# Shaping a minibinder against a Paxillus ricin B lectin domain

The binder covers a surface made mostly of loops on a ricin B lectin domain-containing protein from Paxillus. Two helices of the 73-residue minibinder lie across hydrophobic side chains, exposed backbone and a few polar groups. All structures and binding effects here come from computation, with none measured in the laboratory.

Target sequence: MVILYKKIGTSDGRFLTLLTGGGPVTAEADNPGALNQIWGIPDLNGEDSTIQNLGYPRPQPFAVLDPAGSTVVGGHPSIDWKINSEDGSNFNIHKVGSDLTWTIAPGVGSIVTLSAENLTDPAQQLVLVPAAT

Starting binder: QSEEEREEEDRAMVRMVMEFMLRFLRKAREKGTFDEQDYRNYQRMKELYAEFADEFAPYFEEFERLVEELRRQ

Folding the sequences together gives this model.
Amino acid sequence: MVILYKKIGTSDGRFLTLLTGGGPVTAEADNPGALNQIWGIPDLNGEDSTIQNLGYPRPQPFAVLDPAGSTVVGGHPSIDWKINSEDGSNFNIHKVGSDLTWTIAPGVGSIVTLSAENLTDPAQQLVLVPAAT
Amino acid sequence: QSEEEREEEDRAMVRMVMEFMLRFLRKAREKGTFDEQDYRNYQRMKELYAEFADEFAPYFEEFERLVEELRRQ
């Protein structure tokens, strides 16, 4: 299985981060040497995928749902996400079997919430940047 | 998934972290920039992955060499 290692960027240049291993995923200023801004994503031919943070060893947390199902947090066990792109450059991430989509308001430190899919909303538009090019 | 398969996956992930840090430090040397945030990121990686230092000793040895060089600048 091939794992792709990516930074996940917002449209306004912030990067999704786990500041604590079990806390919310937040959009933070770029920190190029920080492992907590690097995510492992299995290359499963574009199908549903786990998303795992590299900033915390044993066990490395996955992006999962909080108990209420309204925000994305670090945790275990993993769940699958649907990662889509219409243009190969802009991505959205949503809950499998649902239109609930990763949504990040402007501002450093904004949490990742789930909201109904809106492909024209910049708050739901993400870029996947290779972690080490 | 067997315990052996799980251990191999864990080791592969740690190796990727080691490779990432190595590339980062080498790029910092190339660019001639290594600020206080970069040093804190290195220290944090070292603290978090200390339990792997014996298994990945060549990486940690090279990190120390690179960081010493970078901090003398």

Each candidate carries replacements in the binder and is compared with the parent sequence, the best design up to that point.

## Candidate 1

How does the M16F, Y49V variant bind compared with the starting design?

Prediction: Much more tightly. On the binder's first helix, M16 touches target Y5 and L54, and F16 extends this to I38 and A132, plausibly filling the hydrophobic patch better. On the second helix, V49 gives up the tyrosine's hydrogen bonds to target L54 and Q60, while neighboring L48 gains target G55 and Y56. Either replacement could drive the gain, and both enter the parent sequence.

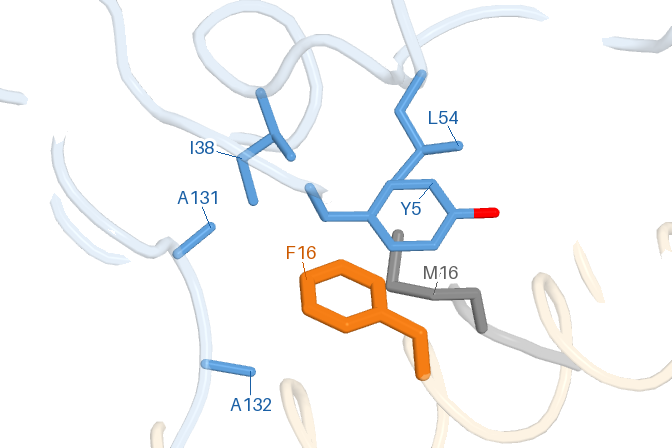
M16F beside target Y5, I38, L54 and A132, with the old side chain gray, the new one orange and target residues blue. Each close-up shows one of several predicted models, with close polar atoms joined by dashes; the text follows the consensus of the predictions, so the two can differ.

## Candidate 2

What do F24M and L48G do to affinity?

Prediction: They leave it about the same. Binder F24 rests on target P32 and G33, and L48 on target G55 to P57; the replacements only graze these loops. A new salt bridge from binder E7 to target R58 may compensate. The parent sequence stays.

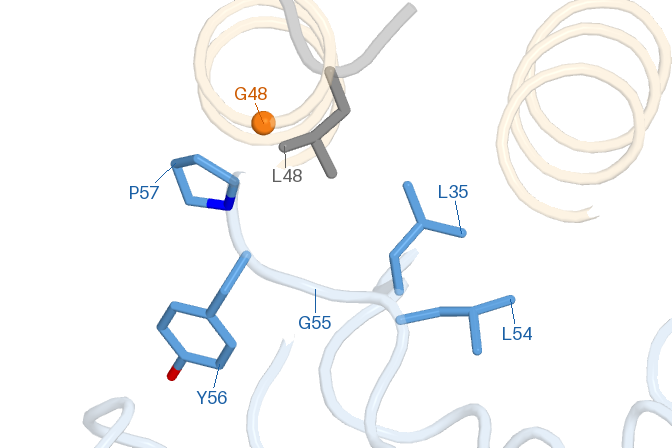
L48G beside target G55, Y56 and P57.

## Candidate 3

Can E9V with M13Y be regarded as beneficial?

Prediction: No, the pair is detrimental. Binder position 9 loses a marginal contact with target M1. Y13 keeps the methionine's contact with target L54 and adds hydrogen bonds to that residue's backbone and to Q60. The contacts do not explain the loss, and neither replacement is kept.

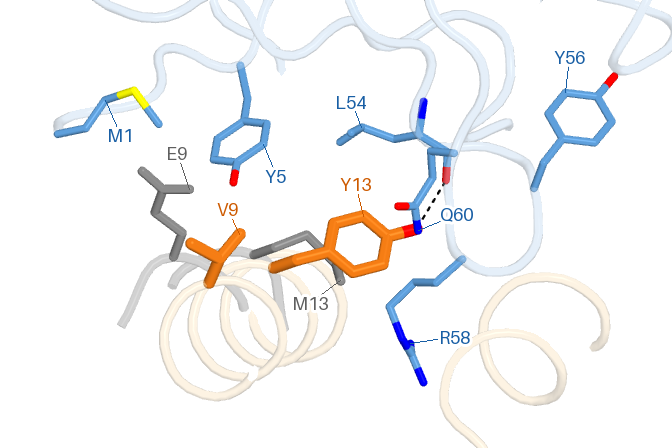
M13Y and E9V with target M1, L54 and Q60.

## Candidate 4

Are F20I, M45L and F52E together harmful or helpful to the complex?

Prediction: Very harmful. Binder F20 lies against target G33, L35 and I38, whereas I20 reaches only A132. Binder L45 also loosens the hold on target L35. Lost hydrophobic packing probably outweighs the salt bridge that E52, in a binder loop, makes with target R58. The candidate is dropped.

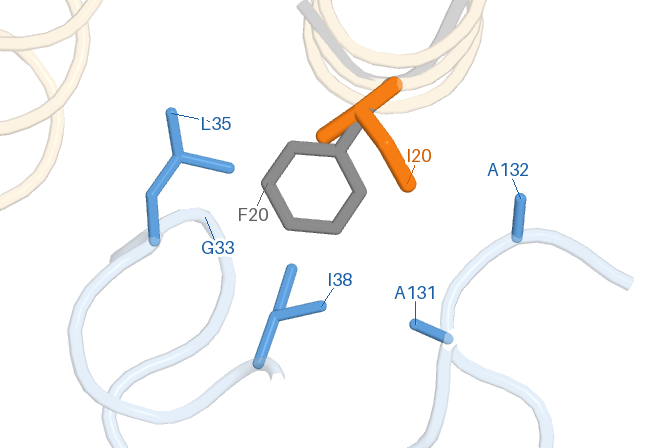
F20I among target G33, L35, I38 and A132.

## Candidate 5

Statement: E9D with R23E would impair recognition of the target. True?

Prediction: Not true; recognition stays roughly steady. Binder D9 skims target M1 as E9 does. Binder R23 touches target T133, and E23 adds hydrogen bonds to it and contact with A132. Bonds at the chain's end may gain little over bonds to water. The parent sequence is unchanged.

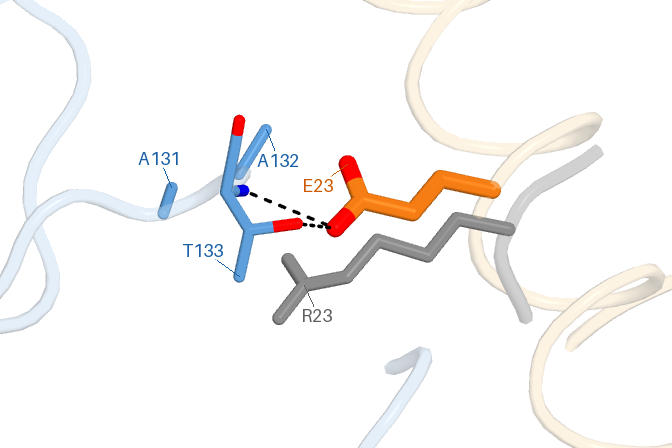
R23E near target A132 and T133.

## Candidate 6

Describe how the F20M, N41S variant binds relative to the parent sequence.

Prediction: Far more weakly, and in a different pose. Binder N41, on the second helix, hydrogen-bonds to target N31 and the P32 backbone. S41 instead meets target P77 and S78, while M20 leaves the phenylalanine's patch and brushes target H76. Changing two neighboring anchors may unseat the binder, so neither replacement is kept.

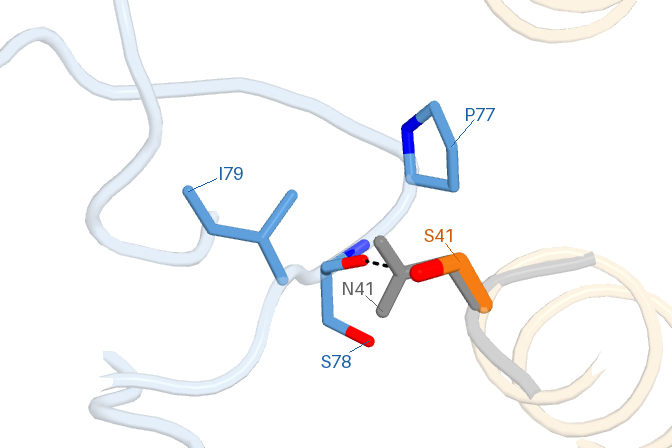
N41S near target P77 and S78, with the old binder laid onto the new pose.

## Candidate 7

What happens to affinity with F16Y and R44F?

Prediction: It falls sharply. Binder Y16 retains target Y5 and L54 but loses I38 and A132, suggesting that a hydroxyl suits this patch poorly. Binder F44 still touches target G55 but cannot make the arginine's hydrogen bond to its backbone. Either loss could matter, and both replacements are discarded.

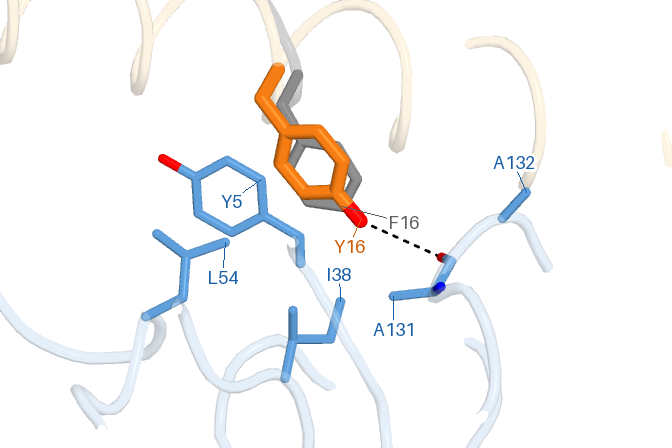
F16Y among target Y5, I38, L54 and A132.

## Candidate 8

Do L48E and E51K benefit engagement of the target?

Prediction: No, they are strongly detrimental. Binder E48 loses target P57 and brings charge to a spot that leucine covered. K51, in the binder loop, abolishes a salt bridge with target R58. Since candidate 2 tolerates glycine at 48, unsuitable charge seems a likelier cause than lost packing. The parent sequence stands.

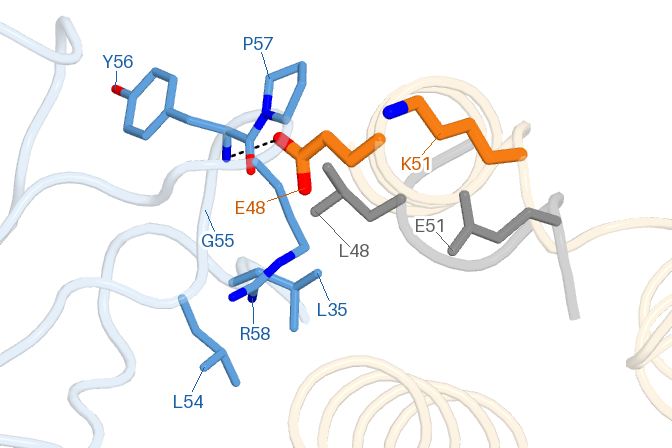
L48E and E51K beside target G55, Y56, P57 and R58.

## Candidate 9

Does D10A with N41D harm or help the complex?

Prediction: It harms it. A10 removes the binder aspartate's salt bridge to target R58. Binder D41 touches only target G33, losing the hydrogen bonds to N31 and P32; unlike asparagine, charged aspartate cannot donate to a backbone carbonyl. Both losses may contribute, and the pair is set aside.

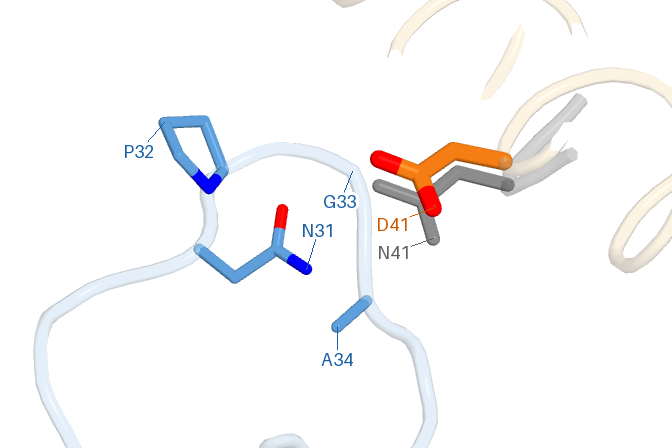
N41D beside the target loop from N31 to A34.

## Candidate 10

True or false: E9V with F24Y would impair recognition.

Prediction: True, and severely. Binder V9 now rests against target M1, while Y24 keeps target G33 but loses P32. That loss alone is a weak explanation, because candidate 2 tolerates reduced contact here. The added hydroxyl or the valine could be responsible, and neither is kept.

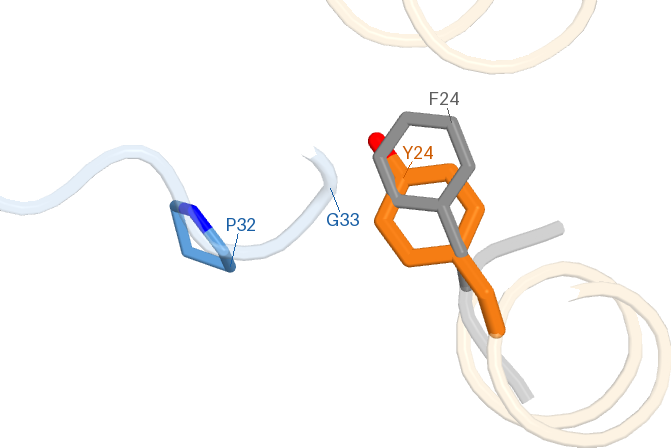
F24Y next to target P32 and G33.

## Candidate 11

How does the F24G, N41S variant compare with the parent sequence?

Prediction: It binds far more weakly. The replacements remove the binder's ring over target P32 and G33 and its amide bonded to the same loop, and glycine may also destabilize the first helix. The model finds no reliable placement, so new contacts cannot be assigned. The candidate is dropped.

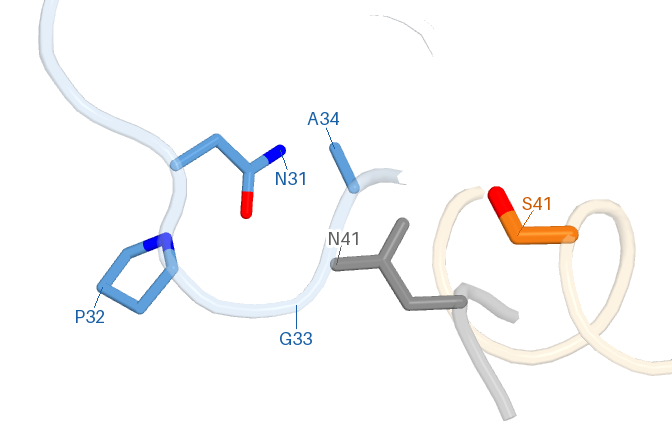
N41S with target N31, P32, G33 and A34.

## Candidate 12

What do M13E and F20Y do to affinity?

Prediction: They raise it. Binder position 13 trades contact with target L54 for contact with Y5, a salt bridge to R58 and a hydrogen bond to Q60. Binder Y20 preserves the ring's packing, reaches target A131 and hydrogen-bonds to the G33 backbone. Both new polar groups find partners, which may explain the gain. The pair joins the parent sequence.

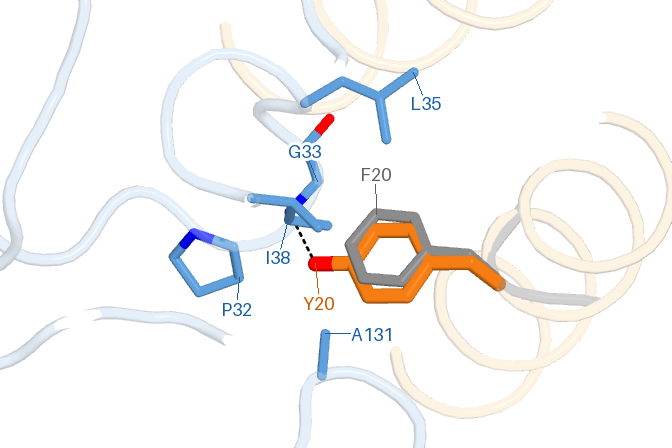
F20Y among target G33, L35, I38 and A131.

## Candidate 13

Can E9F, V17T and K27R be considered beneficial?

Prediction: No, they are highly detrimental. Binder F9 gains target M1 and I3, R27 loses the lysine's faint contact with target T133, and binder M45 slips off target G33. Binder T17 touches target L35 as valine does, but a hydroxyl against leucine may be costly. None is carried forward.

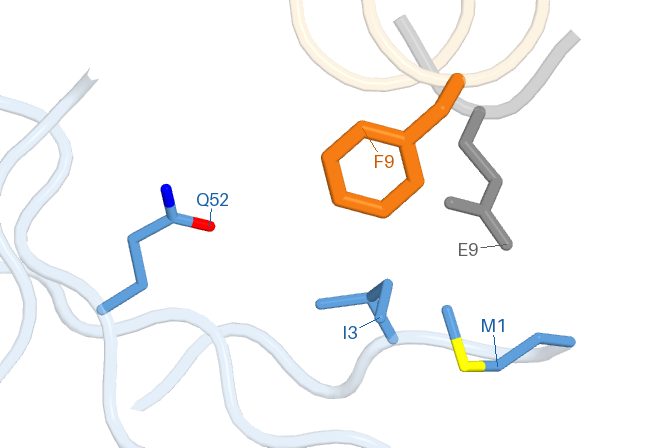
E9F near target M1 and I3.

## Candidate 14

Are R23L and M45F harmful or helpful?

Prediction: Neither; the pair is roughly neutral. Binder L23 still touches target A132 but lacks the arginine's backbone hydrogen bond. Binder F45 loses target G33 and only grazes L35. These contacts appear dispensable, and the parent sequence remains.

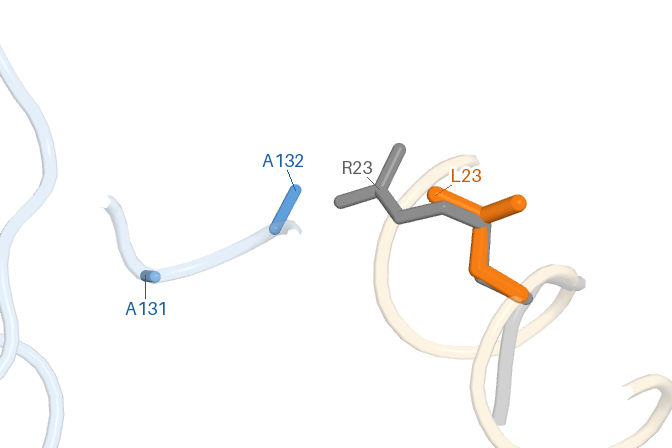
R23L beside target A131 and A132.

## Candidate 15

Statement: E9V with N41Q would impair recognition. True?

Prediction: True, and by a wide margin. Binder V9 only brushes target M1 and I3. The longer Q41 keeps the hydrogen bond to target N31 but loses the one to P32, and binder Y20 shifts from target G33 to P32. Amide reach may matter, though E9V also appears in two other weakened candidates. Both are discarded.

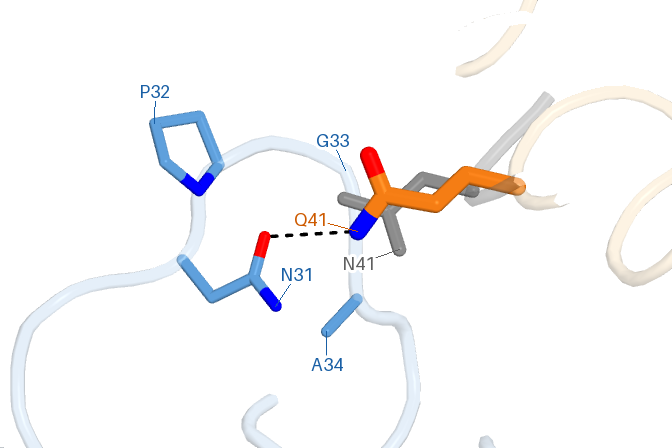
N41Q beside the target loop from N31 to A34.

## Candidate 16

Describe how the D10Y, A12Q, R23M variant binds relative to the parent sequence.

Prediction: More tightly. Binder Y10 lies against target R58, replacing the aspartate's salt bridge. Binder E13 also loses its bridge to that arginine, while E7 and E51 gain one each. Q12 brushes target Y5, where alanine has no steady contact, and M23 exchanges a backbone hydrogen bond for packing along target A132 and T133. The gain cannot be assigned to one replacement, and all three are kept.

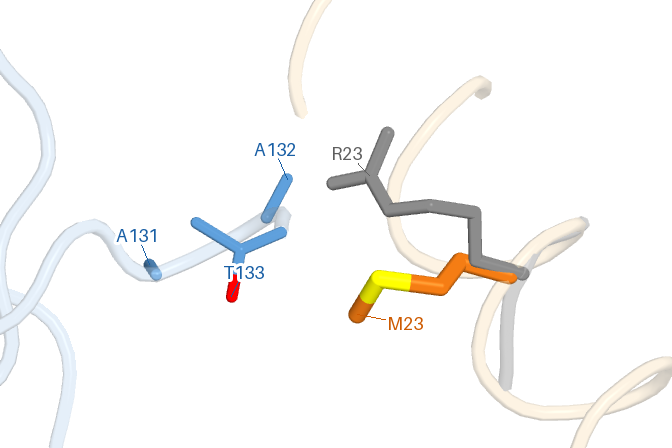
R23M alongside target A132 and T133.

## The resulting design

Candidate 16 is the best overall, with a confidently modelled interface and far stronger predicted binding than the start. It carries D10Y, A12Q, M13E, M16F, F20Y, R23M and Y49V.

Final binder: QSEEEREEEYRQEVRFVMEYMLMFLRKAREKGTFDEQDYRNYQRMKELVAEFADEFAPYFEEFERLVEELRRQ

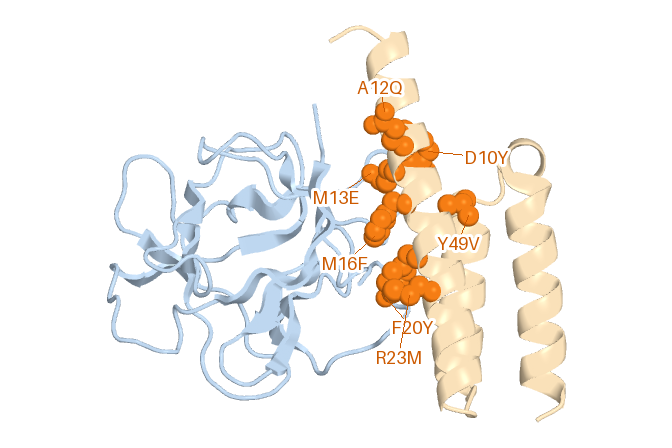
The final complex, with the target pale blue, the binder pale orange and side chains that differ from the start as orange spheres.

## What this target wants

Every replacement is tested in company, so preferences at single positions are inferences. The predictions favor a hydrophobic center: binder F16 against target Y5, I38 and L54, binder V17 against target L35, and an aromatic ring at binder position 20, with tyrosine also bonding to the target G33 backbone. They favor asparagine at binder position 41 for target N31 and P32, and phenylalanine or methionine at 24 beside that loop.

Toward the edge, the favored design surrounds target R58 with binder E7, Y10 and E51, and pairs binder E13 with target Q60. Binder positions 23, 45 and 48 appear to allow some variation.

The predictions argue against nonaromatic residues at binder position 20, hydroxyls at 16, 17 or 24, and serine, aspartate or glutamine at 41. They also disfavor hydrophobic replacements at 9, and glutamate at 48 combined with lysine at 51, which puts a positive charge near target R58.